# Editing a nanobody against a DUF2190 family protein

Target, a DUF2190 family protein from Hyphomicrobiales: MKTFIQDGQVVPMTAPAGGVTSGTAYLIGGVVVVAMQDAAVGAKFPAMVDGCMWLPKQPALAIAEGSVLYWDNTNKYLTTTTASNTKCGFAYNGGALAADAQIQIRLYAQSQ

Starting nanobody: EVQLVESGGGLVQAGGSLRLSCVASGIDVSELIVAWYRQPPGNERDWVATILFSRLFYADSVKGRFTVSRDNAKNTLYLQMNSLEPEDTATYYCWDLMDNIWGQGTLVTVSS

Backbone model:
């Protein structure tokens, strides 16, 4: 599985409308999670809420290591733009060049 | 069978405070992942806050004003709402994300 580099805390969740695909990020109950397996709508699935992984990056955006990352649930990628996006981690292991399609993130669900 | 029951709603003046309760039965509240949602009159349910074990998440519209907490002895989750505004008027629901179970809701009306 190319998406997962280092596993973290995993919790059971119920798949939303449209189901979930392994390795894809989802915004559920205000929390960005990554599905660890495929599941049809209404089925339980293991959701990673902490860990290191590759996720899609906003095109043409260079991101430095350590940058705070936000999930753009409309465009389905990580960005550094805060408005209307959900904080979900930080750039890990070198960041990304503008041309890179993906970026390594340390996913974490922490607030306040 | 798992059940969630919200209470503590009522009429309150703008600027006031109110504490909502979500009493769980059939499951230990210490093991729950719970989101608070609210449904303004005539509108869809909006996410308010989530408690994920020791991690707390808040919608931007309530950050600094609302606090979630857990009382394991009473098997109860709380939503403390401070600095209430008329736009906080809604029916408030707690949602067990793990089991996909909703409470019946408690109405909060904030008068200007």
């Amino acid at each position: 599985m190319k998406t997962f580099i280092q596993d973290g805390q995993v919790v059971p969740m119920t798949a939303p409308a449209g189901g979930v695909t392994s390795g894809t990020a989802y915004l559920i109950g205000g929390v960005v999670v990554v599905a660890m397996q495929d599941a049809a709508v209404g089925a339980k699935f293991p959701a990673m809420v902490d860990g290191c992984m590759w996720l899609p990056k906003q095109p043409a955006l260079a991101i430095a290591e350590g940058s705070v990352l936000y999930w753009d649930n409309t465009n389905k990628y990580l960005t550094t733009t805060t408005a209307s996006n959900t904080k979900c981690g930080f750039a890990y292991n070198g960041g990304a060049l503008a041309a890179d399609a993906q970026i390594q993130i340390r996913l974490y669900a922490q607030s306040q | 069978e798992v059940q969630l029951v919200e209470s503590g709603g009522g009429l309150v003046q703008a600027g006031g405070s109110l504490r909502l309760s979500c009493v769980a039965s059939g499951i230990d509240v210490s093991e729950l992942i719970v989101a608070w949602y609210r449904q303004p009159p005539g509108n869809e349910r909006d996410w308010v806050a989530t408690i994920l074990f020791s991690r707390l998440f808040y919608a931007d519209s309530v950050k600094g004003r609302f606090t979630v907490s857990r009382d394991n002895a009473k098997n109860t989750l709380y939503l403390q709402m401070n600095s209430l505004e008329p736009e906080d008027t809604a029916t408030y629901y707690c949602w067990d994300l793990m089991d996909n179970i909703w409470g019946q809701g408690t109405l909060v009306t904030v008068s200007s």

The target site combines hydrophobic strand residues (Val11, Ile28, Val31) with loop residues Gly29, Gly30 and Val49, alongside polar Gln9 and Thr14 and charged Lys44 and Asp50. The binder meets it mainly through CDR2 and CDR3, while its framework Trp47 rests on the two glycines.

Numbering is sequential along each chain and follows no antibody scheme. Every edit is made to the binder, on the best design so far, called the current lead. None of these nanobodies was made or assayed, so all structures and outcomes are computed.

## Step 1: F53Y and L97F

Binder Phe53 in CDR2 lies against target Gln9 and Val11, and binder Leu97 in CDR3 against target Ile28. What happens when both grow?

Prediction: The variant ranks far lower, with no reliable pose. Either the added hydroxyl or the new ring may be hard to accommodate, but their effects cannot be separated.

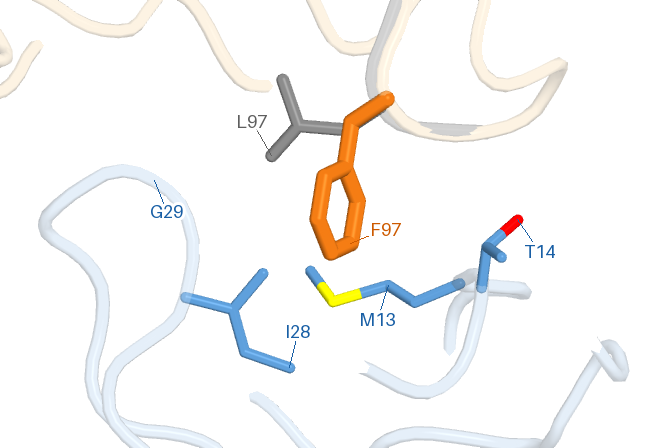
L97F laid onto the earlier pose, with the old side chain gray, the new one orange, and target Met13, Thr14, Ile28 and Gly29 blue. In every panel, a dashed line is a polar contact in that particular model; the discussion ignores those that don't recur across predictions.

## Step 2: F53A

What if binder Phe53 gives up the ring that meets target Gln9 and Val11?

Prediction: The design is predicted to bind worse. Ala53 only grazes target Gln9, probably because a methyl group is too short to replace the packing and offers no polar bond in exchange.

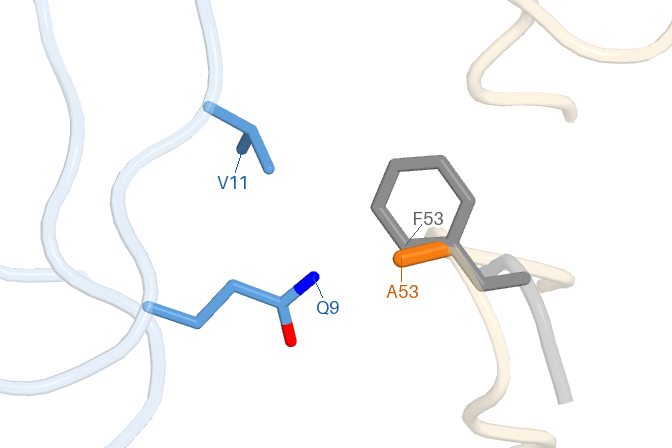
F53A beside target Gln9 and Val11.

## Step 3: F57Y

Binder Phe57 in CDR2 rests on target Val31. How does adding a hydroxyl affect the design?

Prediction: It ranks much lower and cannot be placed with confidence. The hydroxyl may crowd the site or become buried without a partner.

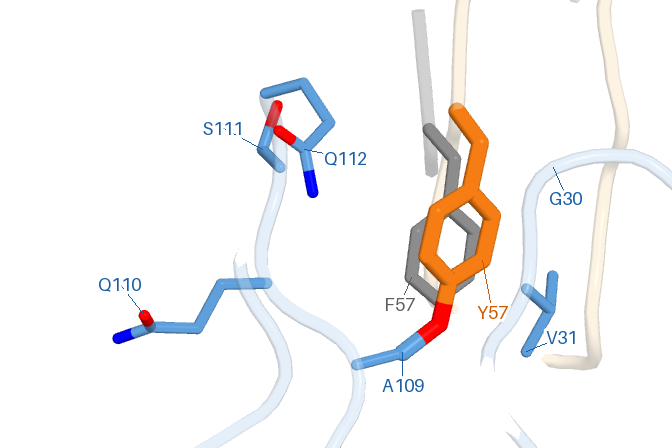
F57Y with target Gly30, Val31 and Ala109 to Gln112.

## Step 4: L56I and F57G

In the binder's CDR2, Leu56 brushes target Gln112 and Phe57 covers target Val31. What follows from reshaping the first side chain and removing the second?

Prediction: The pair is predicted to bind far worse, and no dependable pose emerges. Glycine plausibly costs packing and loosens the backbone, though L56I may contribute.

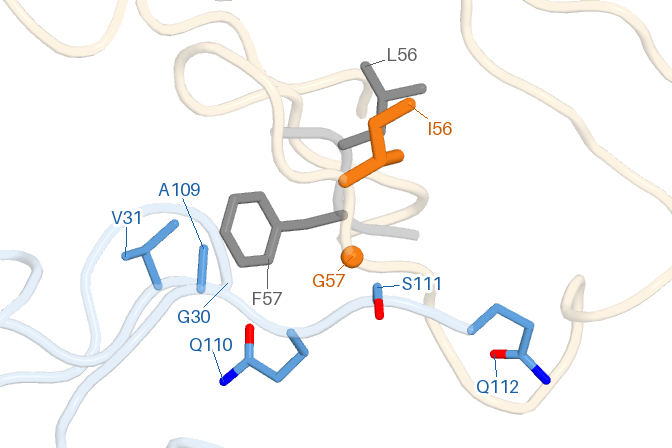
F57G and L56I with target Val31 and Ala109 to Gln112.

## Step 5: F57N

How does a small polar amide fare in place of binder Phe57, the ring against target Val31?

Prediction: It ranks lower, and its placement is uncertain. Asparagine likely pays a price for shedding water beside a hydrophobic surface.

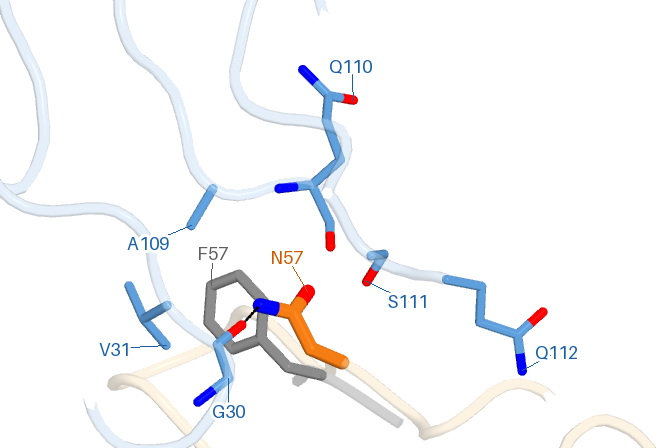
F57N near target Gly30, Val31 and Ala109 to Gln112.

## Step 6: F57L

What if binder Phe57, still against target Val31, becomes a smaller, branched hydrophobic residue?

Prediction: This design is predicted to bind better and becomes the current lead. Leu57 now nestles against target Ala109 and Gln110. The backbone of binder Tyr58 gains hydrogen bonds to target Ser111 and the Gln112 backbone, and binder Asp60 also meets that glutamine. Leucine seems to keep the position nonpolar while leaving room for the target's C-terminal tail to settle alongside CDR2.

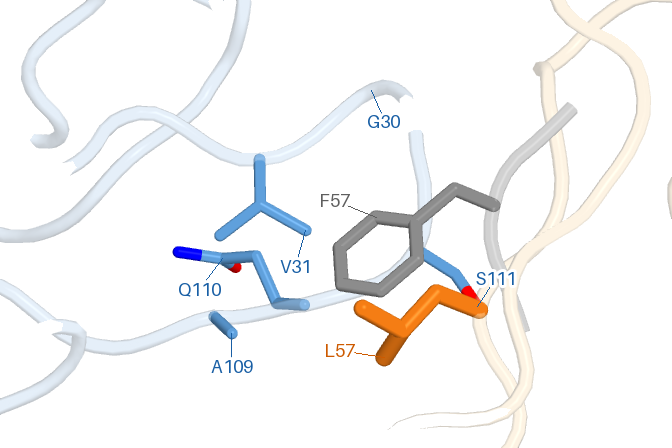
F57L among target Val31, Ala109, Gln110 and Ser111.

## Step 7: L32Y and D99I

Binder Leu32 in CDR1 has no lasting target contact, while binder Asp99 in CDR3 forms a salt bridge with target Lys44. What do an aromatic ring and an uncharged branch do in their places?

Prediction: The variant ranks far below the current lead and lacks a trustworthy pose. Losing the charge pair is a likely cause, but a role for L32Y cannot be excluded.

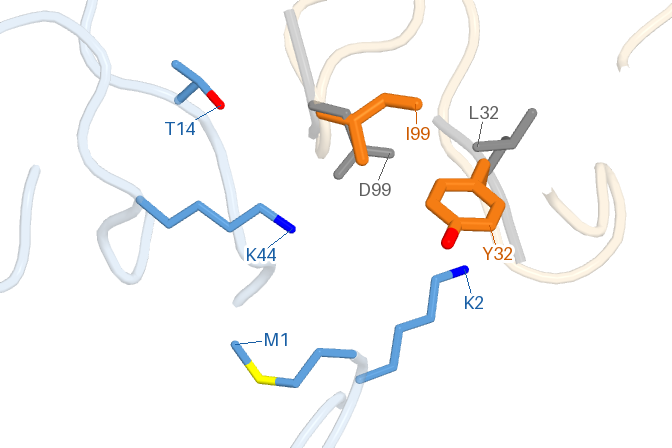
D99I and L32Y laid onto the earlier pose, with target Met1, Lys2, Thr14 and Lys44.

## Step 8: F53D and L97I

In the current lead, binder Phe53 touches target Val11. Binder Leu97 lies against target Ile28 and Gly29 and shares a backbone hydrogen bond with target Thr14. What comes of an acid at 53 and an isomer at 97?

Prediction: The pair ranks higher, and both edits join F57L in the current lead. Asp53 hydrogen-bonds to target Gln9, while Ile97 sits against target Met13. A polar bond may suit 53 more than packing does, and isoleucine's shape may fit the strand well, but neither edit can be credited alone.

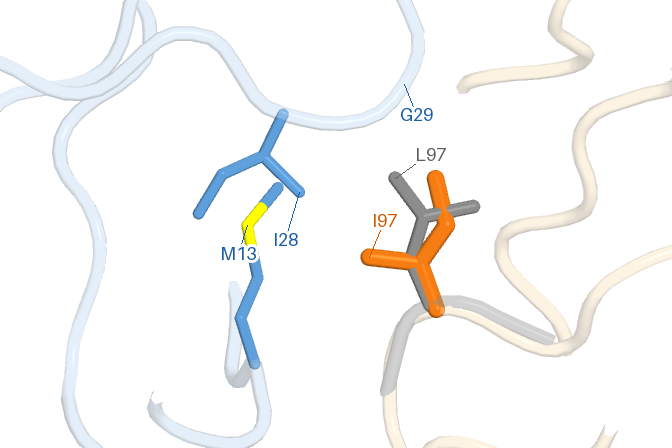
L97I with target Met13, Ile28 and Gly29.

## Step 9: D28P and D53L

Binder Asp28 in CDR1 makes no regular target contact, whereas binder Asp53 bonds to target Gln9. What if both acids become nonpolar?

Prediction: Binding is predicted to be far worse, with no reliable pose. Leucine's side chain cannot keep the hydrogen bond, although this pair alone does not show which edit matters.

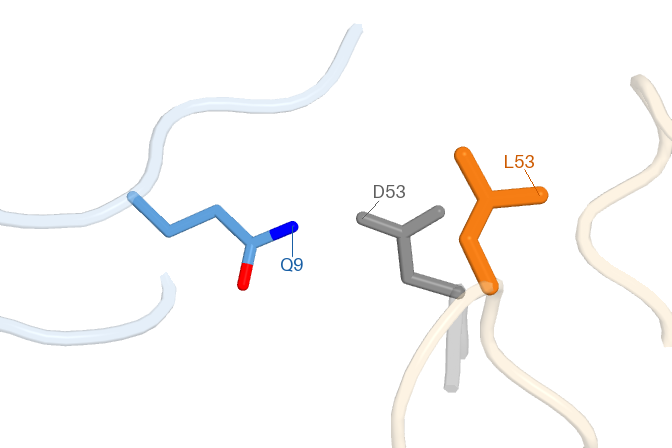
D53L laid onto the earlier pose beside target Gln9.

## Step 10: D53L

What happens when only binder Asp53, the partner of target Gln9, becomes leucine?

Prediction: The design again ranks far lower and has no clear placement, so D53L suffices for a large loss. This supports the inference that the bond to target Gln9 matters in the current lead.

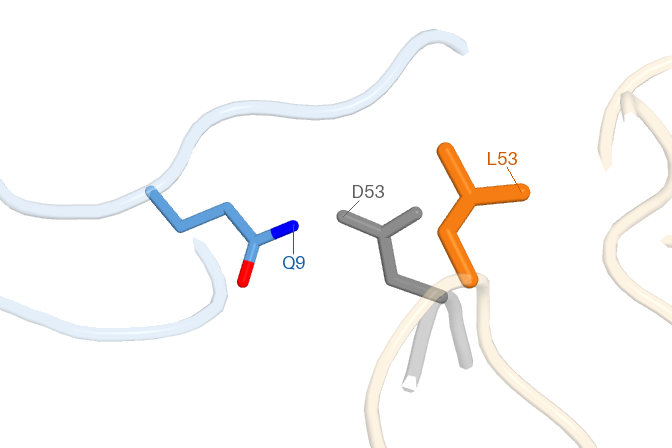
D53L and target Gln9, overlaid on the earlier pose.

## Step 11: D28P and N100G

Binder Asp28 has no stable target partner, and binder Asn100 in CDR3 leans on target Thr14. What results from stiffening one position and freeing the other?

Prediction: The rank is about the same, and neither edit is kept. Pro28 also lacks a stable contact, while the backbones of binder Gly100 and Ile97 gain hydrogen bonds to target Thr14. These may simply offset the lost packing and added flexibility.

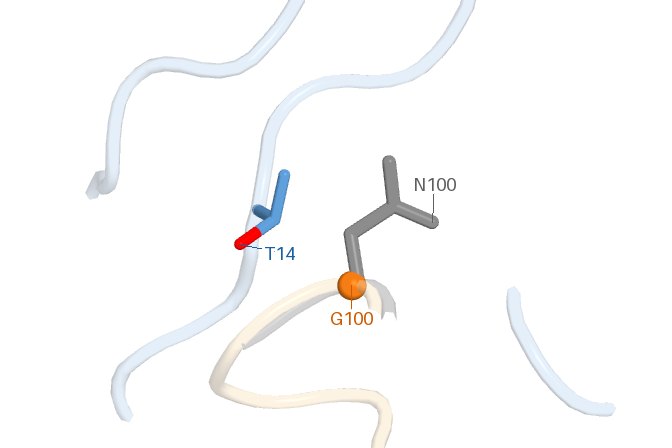
N100G beside target Thr14.

## Step 12: R55Y

Binder Arg55 in CDR2 hydrogen-bonds to target Gln9 and forms a salt bridge with target Asp50. How does tyrosine compare?

Prediction: It is predicted to bind much worse. The nanobody adopts a different pose, with Tyr55 against target Met36. Arginine's reach and positive charge probably help set the original orientation.

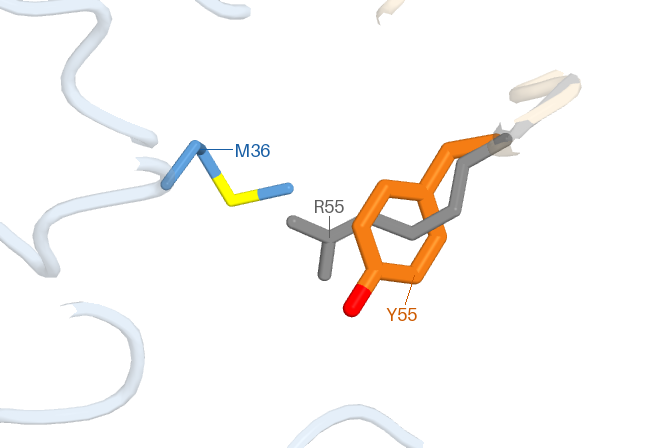
R55Y near target Met36, with the old binder laid onto the new pose.

## Step 13: A35Q and R55S

Binder Ala35 in CDR1 just reaches target Gly29, and binder Arg55 engages target Gln9 and Asp50. What if the first lengthens and the second shortens?

Prediction: The variant ranks far lower, leaving the pose unresolved. Serine cannot supply the salt bridge, a likely cost given step 12, and glutamine may also crowd the target's glycine loop.

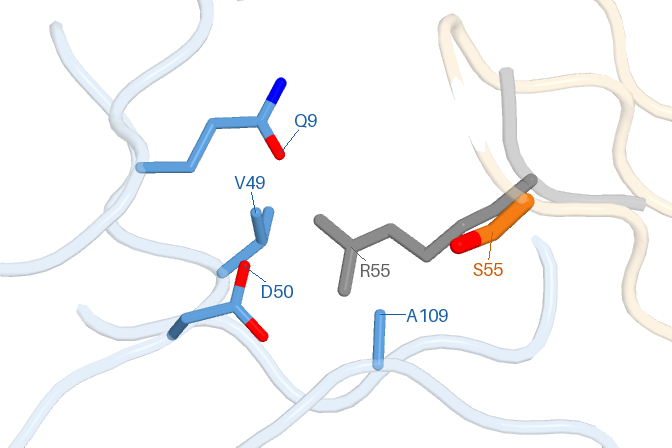
R55S laid onto the earlier pose, with target Gln9, Val49, Asp50 and Ala109.

## Step 14: I97R and M98Y

Binder Ile97 contacts target Met13. Its CDR3 neighbour Met98 rests on target Pro12 and bonds through its backbone to target Thr14. How do larger, more polar residues fare here?

Prediction: They are predicted to bind far worse, with no dependable pose. Charge or bulk may disrupt the close fit along this strand, and either edit could be responsible.

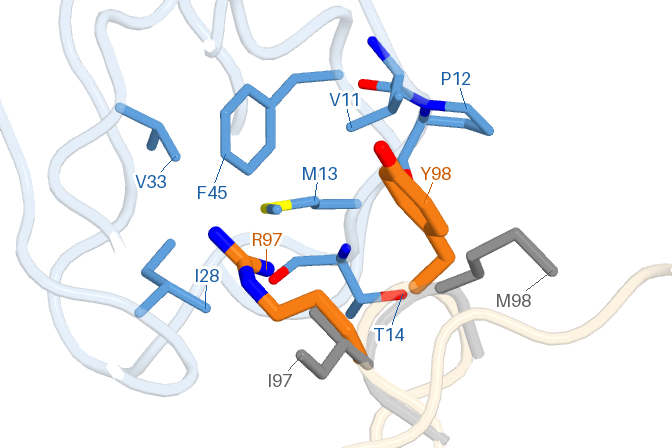
I97R and M98Y laid onto the earlier pose, with target Pro12, Met13, Thr14 and Ile28.

## Step 15: N100G

Binder Asn100 lies against target Thr14. What does removing its side chain do without any other edit?

Prediction: The rank is essentially unchanged, and the current lead stays. The backbones of binder Gly100 and Ile97 again bond to target Thr14, so additional hydrogen bonds need not bring a net predicted gain.

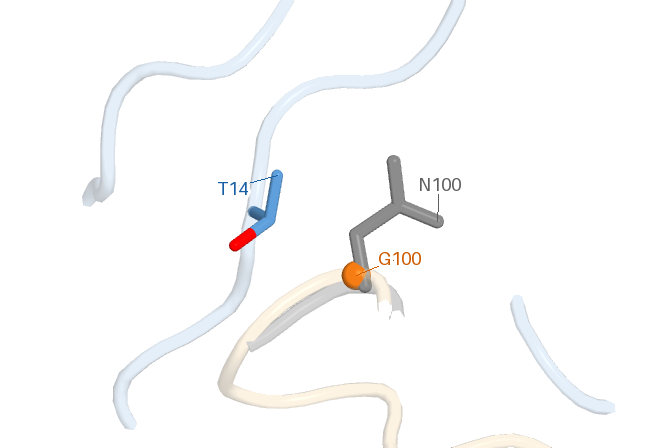
N100G with target Thr14.

## Step 16: T50S and L57N

In CDR2, binder Thr50 hydrogen-bonds to the backbone of target Gly29, and binder Leu57 meets target Ala109 and Gln110. What if 50 loses a methyl group and 57 turns polar?

Prediction: The design ranks much lower and cannot be positioned reliably. Asparagine at 57 also fares poorly in step 5, making it a suspect, but the effect of T50S is not isolated.

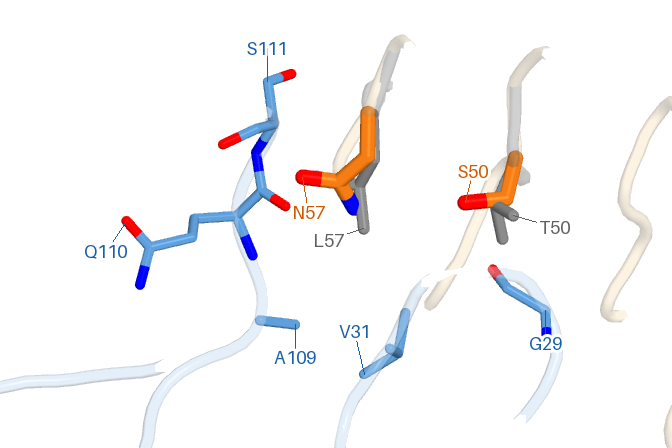
L57N and T50S laid onto the earlier pose, with target Gly29, Val31, Ala109 and Gln110.

## Step 17: L52F and L57V

Binder Leu52 in CDR2 contacts target Val11 and Val49, while binder Leu57 contacts target Ala109 and Gln110. What happens if both stay hydrophobic but change size?

Prediction: The pair is predicted to bind far worse, and its pose is uncertain. Phenylalanine may overfill its space, or valine may fall short of the target's tail. Hydrophobicity alone appears insufficient.

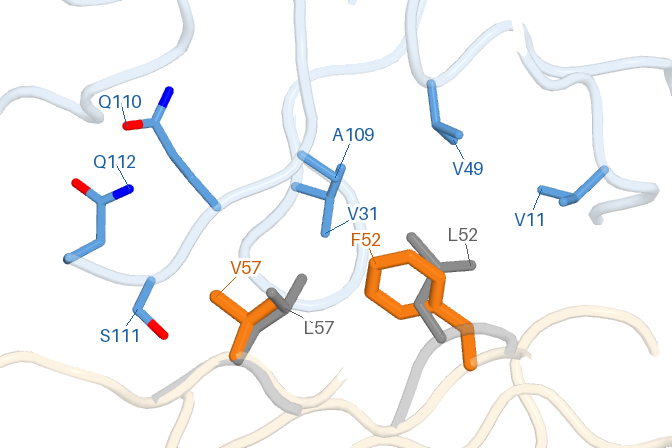
L57V and L52F laid onto the earlier pose, with target Val11, Val49, Ala109 and Gln110.

## Step 18: Y58Q

Binder Tyr58 in CDR2 uses its backbone to bond with target Ser111 and Gln112. What follows when glutamine replaces it?

Prediction: The variant ranks far lower. Gln58 only skims those two residues, and the hydrogen bonds disappear. Backbone contacts do not directly explain a side-chain effect, but the ring may hold this segment in position.

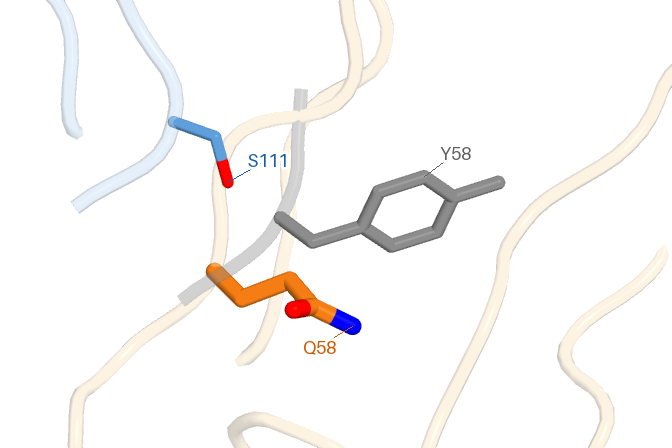
Y58Q beside target Ser111.

## The resulting design

The best design is the one from step 8, carrying F53D, F57L and L97I. It ranks far higher than the start, with moderate confidence in its predicted interface.

Final nanobody: EVQLVESGGGLVQAGGSLRLSCVASGIDVSELIVAWYRQPPGNERDWVATILDSRLLYADSVKGRFTVSRDNAKNTLYLQMNSLEPEDTATYYCWDIMDNIWGQGTLVTVSS

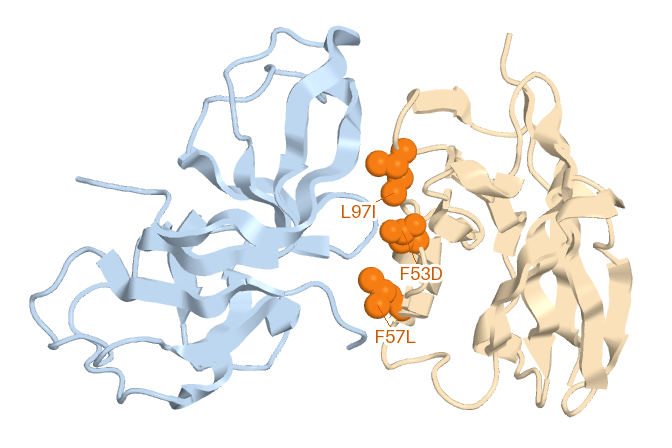
The final complex, with the target pale blue, the binder pale orange and the side chains changed by F53D, F57L and L97I as orange spheres.

## What this target wants from a binder

In CDR2, the predictions favor complementary polar groups: binder Asp53 and Arg55 both bond to target Gln9, and the arginine pairs with target Asp50. Along the target's tail they favor leucine at binder position 57 over the aromatic and polar residues tried, with Tyr58 retained beside it.

The favored design covers the strands with nonaromatic hydrophobic side chains: binder Ile33 and Leu52 on target Val11, binder Ile97 on target Met13, and binder Met98 on target Pro12. Binder Asp99 supplies an acid for target Lys44. Binder Tyr37, Trp47 and Thr50 bond to the backbone of target Gly29, and binder Trp95 covers target Ile28. These preferences are less certain, because the positions are changed only in pairs or not at all.

Binder positions 28 and 100 tolerate proline and glycine, respectively. The predictions argue against removing either salt bridge, putting leucine at 53 or glutamine at 58, and, more tentatively, adding bulk at 52, 97 or 98.